Substitutions in a nanobody against a Fulvivirga DUF6624 protein

How does a binder cover a surface where greasy side chains, charges and exposed backbone lie side by side? It has to shield the nonpolar parts while giving partners to the polar groups it takes away from water. That is the problem posed by this site on a DUF6624 domain-containing protein from Fulvivirga, the target of a 118-residue nanobody.

Target sequence: MNRYFFLVLILFFACSNNIETSQLQGGDQNGLNIIAYTVDCDQVRFYLEEALRVDQGVRNGEIDMSMEEVDAANQALFYSIMQCCGADKIVGAGDQATRAAFFITQHAPLEFQLEYVNLFKEWSKEGIISPSTFVLMVDRIRLRQGKTQLYGSQISTDESGVSKLSPIDDLDKVRARRDSLFMEPLEDYVARFGVTLE

Starting nanobody: QVQLQESGGGLVQAGGSLRLSCAASGSNFSIFSAGWYRQAPGKEREFVAAIDSGGSASYADSVKGRFTISRDNAKNTVYLQMNSLKPEDTAVYYCAVIRAEEPDLEYWGQGTQVTVSS

Co-folded model of the target and the binder:
Amino acid sequence: MNRYFFLVLILFFACSNNIETSQLQGGDQNGLNIIAYTVDCDQVRFYLEEALRVDQGVRNGEIDMSMEEVDAANQALFYSIMQCCGADKIVGAGDQATRAAFFITQHAPLEFQLEYVNLFKEWSKEGIISPSTFVLMVDRIRLRQGKTQLYGSQISTDESGVSKLSPIDDLDKVRARRDSLFMEPLEDYVARFGVTLE
Amino acid sequence: QVQLQESGGGLVQAGGSLRLSCAASGSNFSIFSAGWYRQAPGKEREFVAAIDSGGSASYADSVKGRFTISRDNAKNTVYLQMNSLKPEDTAVYYCAVIRAEEPDLEYWGQGTQVTVSS
């Protein structure tokens, strides 16, 4: 029996895009603890458009499903697509697919966000997603790391319904960063949430 | 799916008043910040007023003192009381809701025409 035949059998469960995998074990080297499953790369558009629909539907109260279960399933799907098909298949599937990939990651645990933030940075540089979309993830990651925001994109709402701009160090620097990306002025952005800056 | 329906638009003389209403369905309205925006012909859509779930409001400078936003969470409704109307207030007025924690989940109404004659 040919030794290449044995290696093909081992890789069948994690997709066989790369026979020379550094490790043949469950989970990701970055500690995501997600096991990739085989996906049909010709169906990526369908899978991600459906994932986007349920991601947004549970958040707006349209779909009565567990948000935690939806998010976990979507993360496993996106991870499996990345392992089996690669990012170019997502880009080729169109704007709704790239939007799905972004929101799945935006709604994921910090480790998942850190794994993929550079993908979305490159997509922003290439015009696949807007800078104003990408900075939503940057600011959320920073806040989750105990840091202040760079772009002022994150707003929190307390138990009484009062909205506040999440922590920033220097308003003028945030304004300048937003201006350099041709983003909506900070005051106009926060006003949409009933927030007024002094 | 969140659906928003505006009402209360129409034709009014300068100096007059109108009250706009926006009824929400298909979601828990109380989790959203709600707002009014307007678009005049040939111009970009602009912010008018917004109110968070706790009742704190913000206003565009051009409408401060003339317009008042309010909400009734029990009725899933946001209101815009427009007083001392001017011809430059003529526009299609849109209701929108947005969550602070998820600003990418924006939902918009179809708009209602307000025409202020001089």
């Amino acid at each position: 029996m040919n030794r290449y035949f044995f290696l093909v059998l081992i890789l069948f469960f994690a997709c066989s895009n790369n026979i020379e995998t550094s490790q043949l074990q469950g989970g990701d080297q970055n500690g995501l603890n997600i096991i990739a499953y085989t996906v049909d790369c010709d169906q990526v558009r369908f899978y991600l458009e459906e994932a986007l629909r349920v991601d947004q539907g549970v958040r707006n109260g349209e779909i009565d499903m567990s948000m935690e279960e939806v998010d976990a399933a979507n993360q496993a799907l996106f991870y499996s697509i990345m392992q089996c098909c690669g990012a170019d298949k997502i880009v080729g599937a169109g704007d709704q697919a790239t939007r799905a990939a972004f929101f799945i990651t935006q709604h994921a645990p910090l480790e998942f966000q850190l794994e993929y933030v550079n993908l979305f940075k490159e997509w922003s540089k290439e015009g696949i997603i807007s800078p104003s979309t990408f900075v939503l993830m940057v600011d959320r990651i920073r806040l989750r790391q105990g840091k202040t925001q760079l772009y002022g994109s994150q707003i929190s709402t307390d138990e009484s319904g009062v909205s506040k701009l999440s922590p920033i160090d220097d308003l003028d620097k945030v304004r300048a960063r937003r201006d350099s990306l041709f983003m909506e002025p900070l005051e106009d952005y926060v006003a949409r949430f009933g927030v007024t800056l002094e | 799916q969140v659906q928003l329906q505006e009402s209360g638009g129409g034709l009014v003389q300068a100096g007059g008043s109108l009250r706009l209403s926006c009824a929400a369905s298909g979601s828990n309205f109380s989790i959203f910040s709600a707002g009014w925006y307007r678009q005049a012909p040939g111009k970009e859509r602009e912010f008018v007023a917004a109110i968070d779930s706790g009742g704190s409001a913000s206003y565009a400078d051009s409408v401060k003192g003339r317009f008042t936003i309010s909400r009734d969470n029990a009725k899933n409704t946001v209101y815009l009381q427009m007083n001392s109307l001017k011809p430059e207030d003529t526009a299609v007025y849109y209701c929108a809701v947005i969550r602070a924690e998820e600003p990418d989940l924006e939902y918009w109404g179809q708009g209602t025409q307000v025409t202020v004659s001089s």

All structures here, and all verdicts of tighter, weaker or unchanged binding, are computed rather than measured. Numbering runs sequentially along each chain and follows no antibody scheme. Each candidate makes substitutions in the binder's loops (CDR1, CDR2 and CDR3) and is compared with the baseline, the best design so far.

1. Q: What does G54D do in CDR2, where the glycine forms a backbone-to-backbone hydrogen bond with target G161? A: The candidate is predicted to bind much more weakly and is set aside. No reliable bound arrangement emerges. Glycine may allow a close approach or a backbone shape that a side chain obstructs.

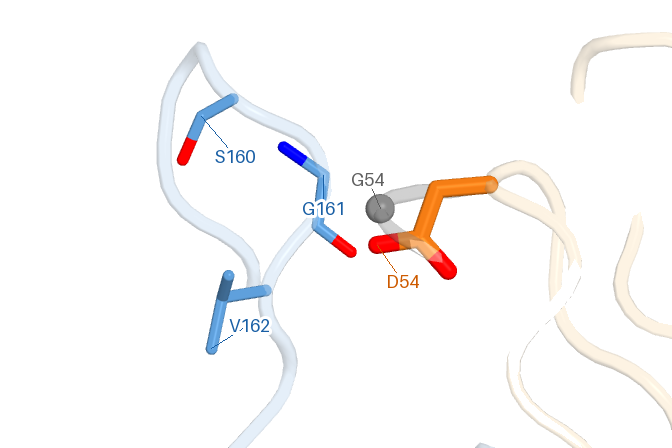
G54D beside target S160, G161 and V162, with the old side chain in gray, the new one in orange and the target in blue. These views use one predicted model apiece and draw its polar contacts as dashes; a bond that most other predictions lack is treated as absent in the text.

2. Q: Binder S33 in CDR1 rests against target F193, and binder S53 in CDR2 grazes target T157 and G161. How does S33K+S53D fare? A: Predicted binding is far weaker, so the starting design stays. The complex is too uncertain to read contacts from. A long, charged lysine may fit poorly beside the aromatic ring, but either substitution could be responsible.

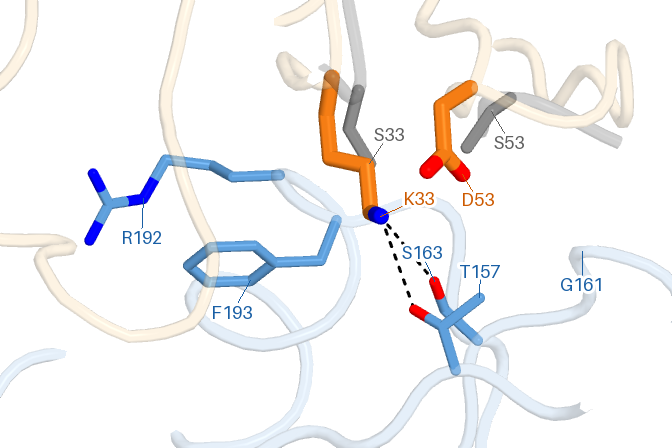
S33K+S53D with target T157, G161, S163, R192 and F193.

3. Q: What happens when D104A removes a CDR3 carboxylate from a residue lying against target F103? A: Binding is predicted to stay about the same, and the substitution is not kept. Alanine still meets target F103, which binder L105 now touches too. The charge therefore seems dispensable in this setting.

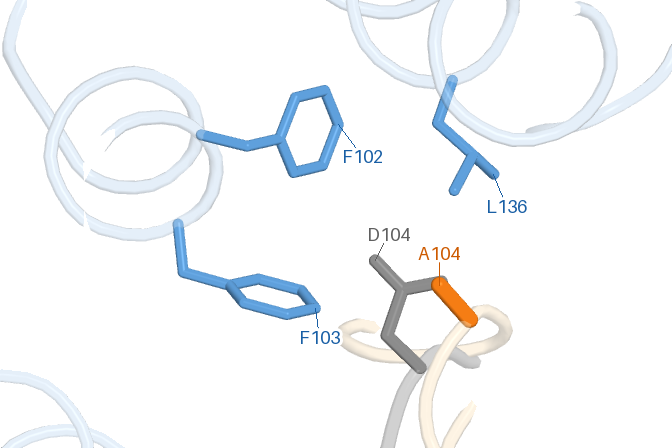
D104A near target F102, F103 and L136.

4. Q: What about S53Y+D104R, which enlarges both the serine skimming target T157 and G161 and the aspartate next to target F103? A: This pair is predicted to bind much more weakly and is dropped. The binder cannot be placed with confidence. Crowding is plausible, as is an unfavorable positive charge, but the substitutions' effects cannot be separated.

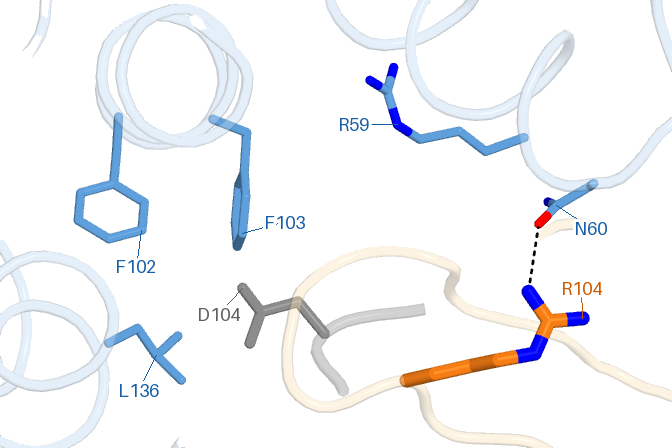
D104R among target R59, N60, F102, F103 and L136.

5. Q: Binder G26 in CDR1 only brushes target E62, as binder S56 in CDR2 does target G194. What follows from G26Y+S56Y? A: Much weaker binding is predicted, and the baseline holds. There is no dependable model of this complex. A lightly touching position need not have room for a ring, and losing the glycine might also strain CDR1.

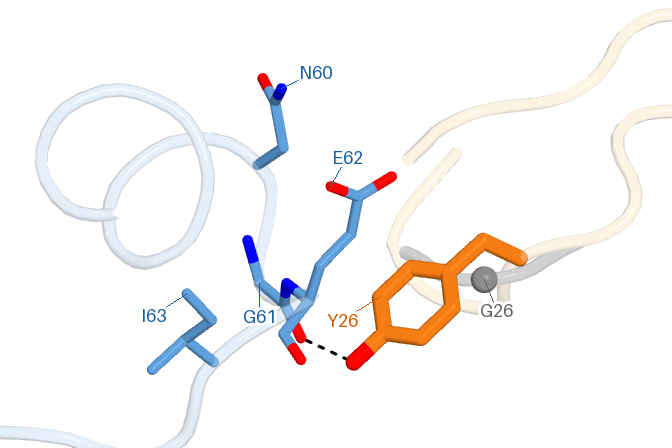
G26Y alongside target N60, G61, E62 and I63.

6. Q: Does I31L matter, given that this CDR1 isoleucine hardly reaches target R59? A: Yes, the candidate is predicted to bind more tightly and becomes the baseline. Leucine lightly touches target R59, N60 and G61, while binder I98 gains contact with target R192. Moving the side chain's branch away from the backbone may let the loops settle better, though such faint local contacts explain little.

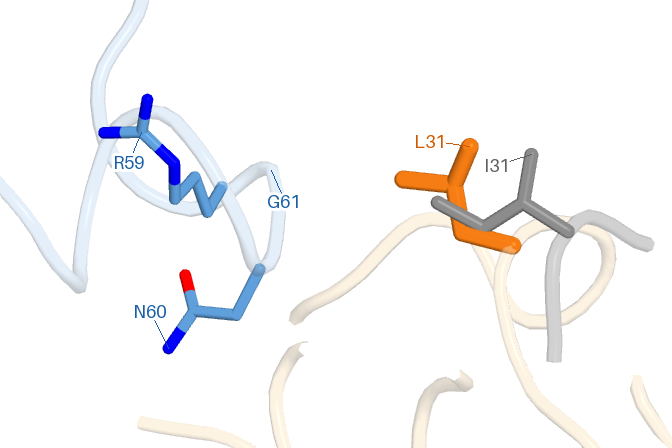
I31L next to target R59, N60 and G61.

7. Q: In CDR3, binder I98 now leans on target R192 and F193. What is the effect of I98N? A: The nanobody is predicted to bind far more weakly, so isoleucine stays. Asparagine retains target F193 but not R192, and binder D52 loses contact with target V162. A polar amide is probably a poor replacement for hydrocarbon against a phenyl ring and the nonpolar stem of arginine.

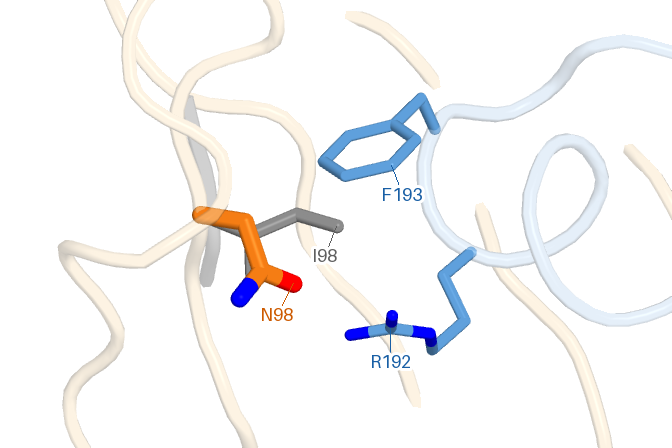
I98N with target R192 and F193.

8. Q: How does L31H change things, replacing the leucine that skims target R59, N60 and G61? A: Modelled binding becomes much weaker, and leucine is retained. Histidine grazes only target R59. Elsewhere, binder F47, D52 and D104 lose contacts, binder R99 and E102 gain others, and E102 comes near the like-charged target D55. Position 31 appears to prefer an aliphatic side chain, perhaps because it influences how the whole binder sits.

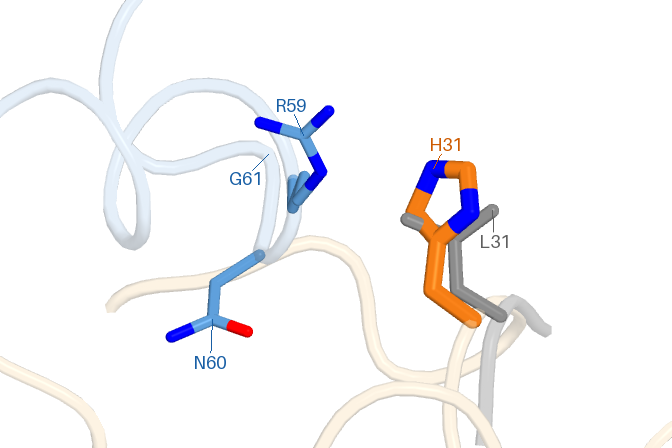
L31H beside target R59, N60 and G61.

9. Q: Binder S56 just reaches target V162 and G194, while binder L105 in CDR3 lies against target Q56, R59 and N60. What does S56Q+L105I bring? A: Tighter binding is predicted, and both substitutions join I31L in the baseline. The glutamine settles against target V162 and G194 and hydrogen-bonds to the backbone of target S163 and G194. The isoleucine contacts target Q56 and F103. Binder V2 and S27 now meet target N60, and binder S33 bonds to the backbone of target R192, although binder F47, R99 and D104 give up contacts. Glutamine's reach across separate backbone segments is an appealing explanation, but neither substitution is tested alone.

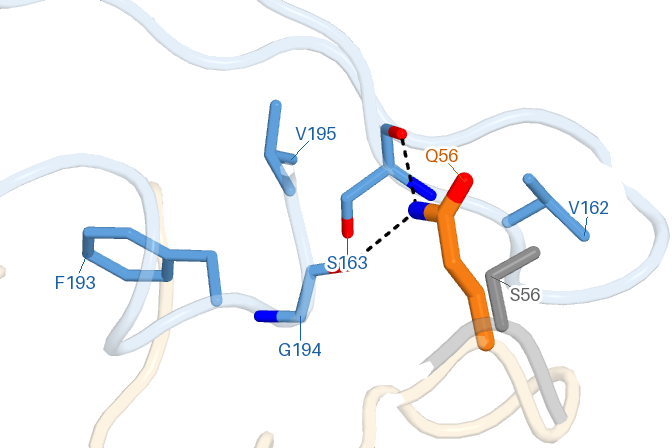
S56Q among target V162, S163, F193, G194 and V195.

10. Q: What comes of A57S, which adds a hydroxyl to a CDR2 residue in glancing contact with target G194 and T196? A: Predicted binding is essentially unchanged, and alanine stays. Serine merely brushes target G194, while binder D104 picks up target L136. The hydroxyl apparently finds no useful partner.

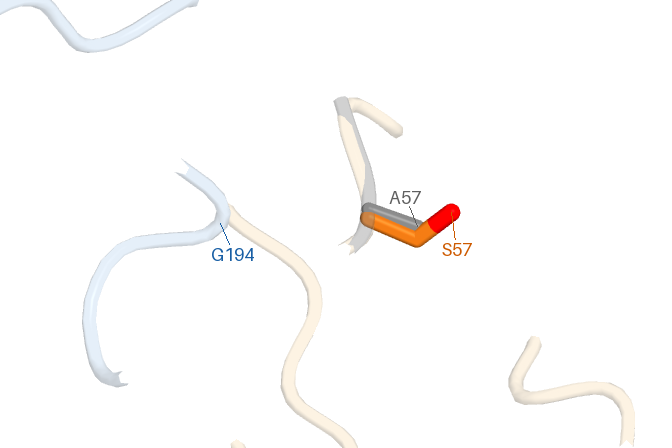
A57S near target G194.

11. Q: Binder R99 in CDR3 lies along target R59 and hydrogen-bonds to target N60. How does R99N compare? A: It is predicted to bind much more weakly and is discarded. Asparagine makes only faint contact with target R59 and F193, and binder S33 loses its bond to the backbone of target R192. A new salt bridge from binder E101 to target R140 does not compensate. Arginine's length probably matters here.

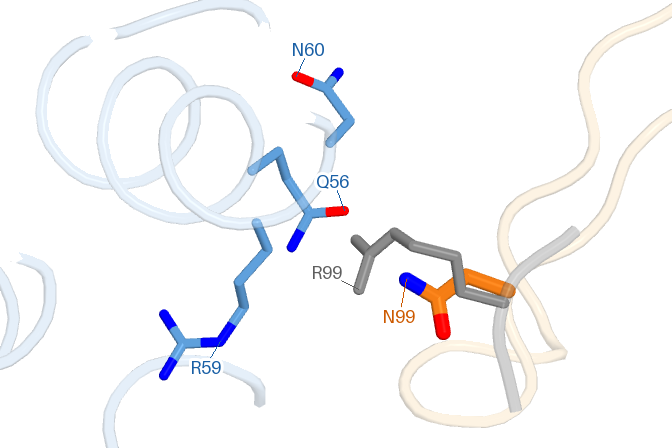
Binder R99N with target Q56, R59 and N60.

12. Q: Binder E102 in CDR3 forms a salt bridge with target R59, touches target F103 and H107, and hydrogen-bonds to that histidine. What if E102D shortens it? A: The candidate is predicted to bind more tightly and takes over as the baseline. Aspartate keeps the interactions with target F103 and H107 and adds a hydrogen bond to target Q56, while binder D104 meets target L136. The salt bridge disappears and the negative target D55 is close by, so a better fit of the shorter side chain presumably outweighs the electrostatic cost.

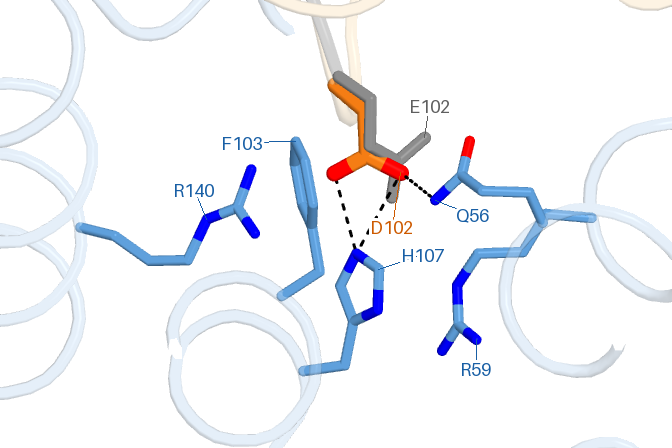
E102D among target Q56, R59, F103, H107 and R140.

13. Q: Binder G54 still pairs its backbone with that of target G161. What does G54E do? A: Far weaker binding is expected, so glycine remains. Glutamate has no stable contact with the target, and the backbone bond is gone. Together with G54D, this suggests a need for glycine, although both replacements are acidic and charge could also be the cause.

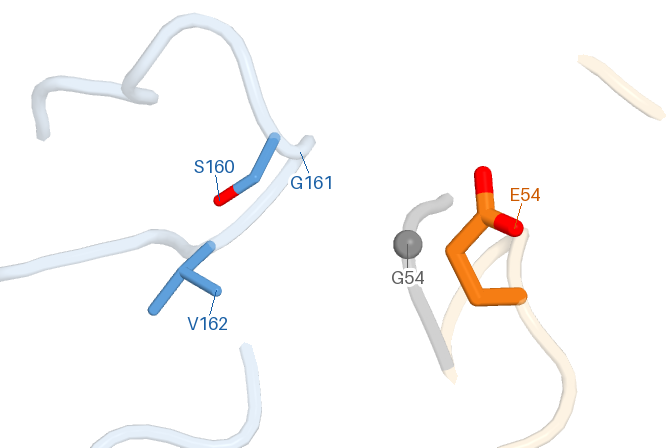
G54E beside target S160, G161 and V162.

14. Q: Binder S58 in CDR2 touches target A191 and G194 and bonds to the backbone of the former, while binder P103 in CDR3 nestles among target L136, Y189 and F193. How does S58N+P103L turn out? A: The pair is predicted to bind much more weakly and is not carried forward. No trustworthy complex results. Asparagine may misplace the hydrogen bond, or leucine may cost the loop the rigidity and compact fit of proline.

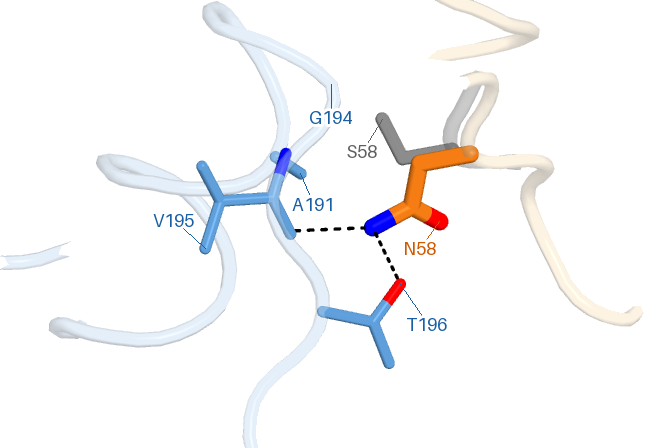
S58N with target A191, G194, V195 and T196.

15. Q: What is the result of I98D+I105Y, where the first isoleucine contacts target R192 and F193 and the second target Q56 and F103? A: Computed binding is much weaker, leaving the baseline in place. How this candidate would sit is uncertain. Losing hydrocarbon at position 98 would fit the result for I98N, even with an arginine nearby to attract aspartate, but the bulky tyrosine may contribute as well.

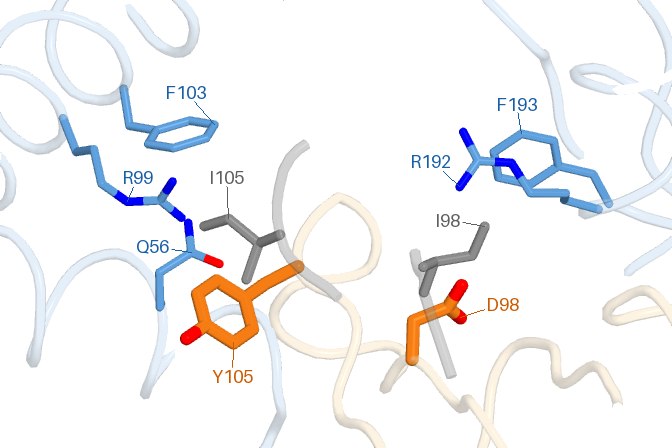
I98D+I105Y laid onto the baseline's pose, with target Q56, R99, F103, R192 and F193.

16. Q: Binder F32 in CDR1 rests on target N60. What does F32L change? A: This candidate is predicted to bind more weakly, and phenylalanine is kept. Leucine holds no consistent contact with the target, and binder L31 parts from target N60. Binder D102 loses its bond to target Q56, though it also moves away from target D55. The ring may help support both CDR1 and neighboring CDR3.

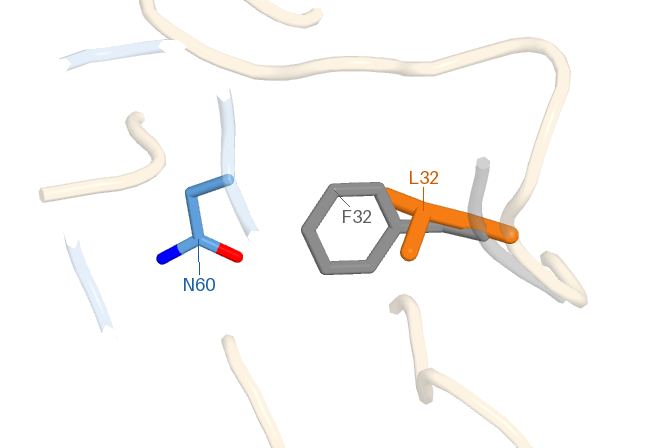
F32L next to target N60.

17. Q: Binder A57 only skims target G194. What does the longer side chain of A57Q do? A: The prediction is for about equal binding, so the baseline stands. Glutamine likewise grazes target G194, and binder D52 gains a hydrogen bond to target S163. As with A57S, the side chain seems to contribute little to the interface.

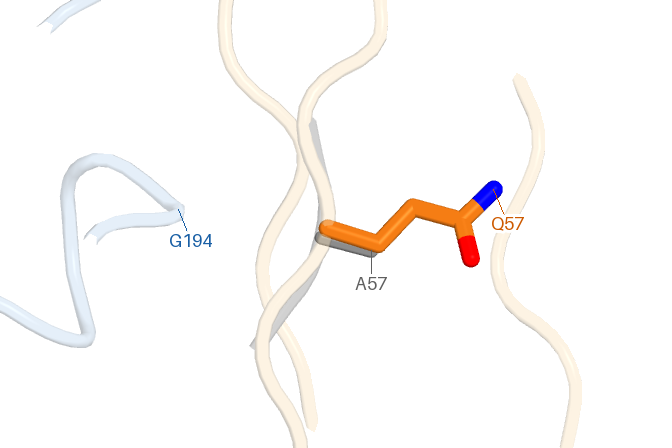
A57Q near target G194.

The best design overall is candidate 12, which carries I31L+S56Q+E102D+L105I and is predicted to bind far more tightly than the starting nanobody, with a confidently modelled interface.

Final nanobody: QVQLQESGGGLVQAGGSLRLSCAASGSNFSLFSAGWYRQAPGKEREFVAAIDSGGQASYADSVKGRFTISRDNAKNTVYLQMNSLKPEDTAVYYCAVIRAEDPDIEYWGQGTQVTVSS

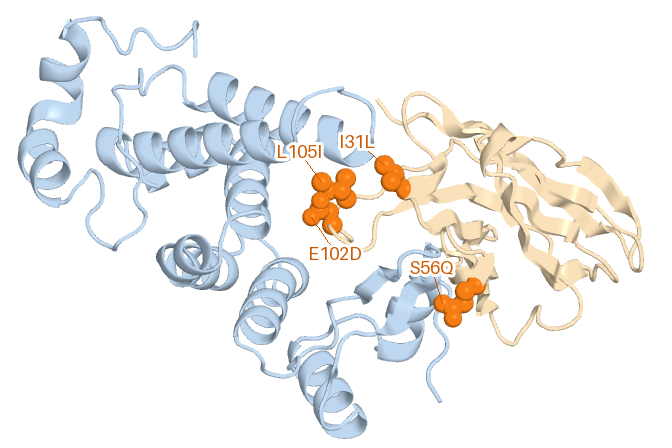
The whole final complex, with the target in pale blue, the binder in pale orange and the side chains that differ from the start as orange spheres.

The predictions favor a nonpolar center with well-placed hydrogen bonds around it. Binder I98, A100 and P103 cover target F193 and its neighbors, binder I105 meets target F103, and binder E106 forms a salt bridge with target R192. Of these, position 98 has the most direct evidence for needing a hydrophobic side chain. In CDR2, the favored design engages the target's backbone through binder D52, S53, G54, Q56 and S58, though the glutamine's benefit is seen only together with I105. Around target Q56, R59 and N60, the predictions prefer a binder with leucine at 31, an aromatic ring at 32, a long arginine at 99 and a short aspartate at 102.

Binder position 57 tolerates serine or glutamine, and 104 tolerates alanine in the starting design. The substitutions to avoid are acids at 54, histidine at 31, leucine at 32, polar residues at 98 and asparagine at 99. Bulkier or charged residues at 26, 33, 53, 58 and 103 are suspect, as are tyrosine at 56 or 105 and arginine at 104, but these are disfavored only as members of pairs.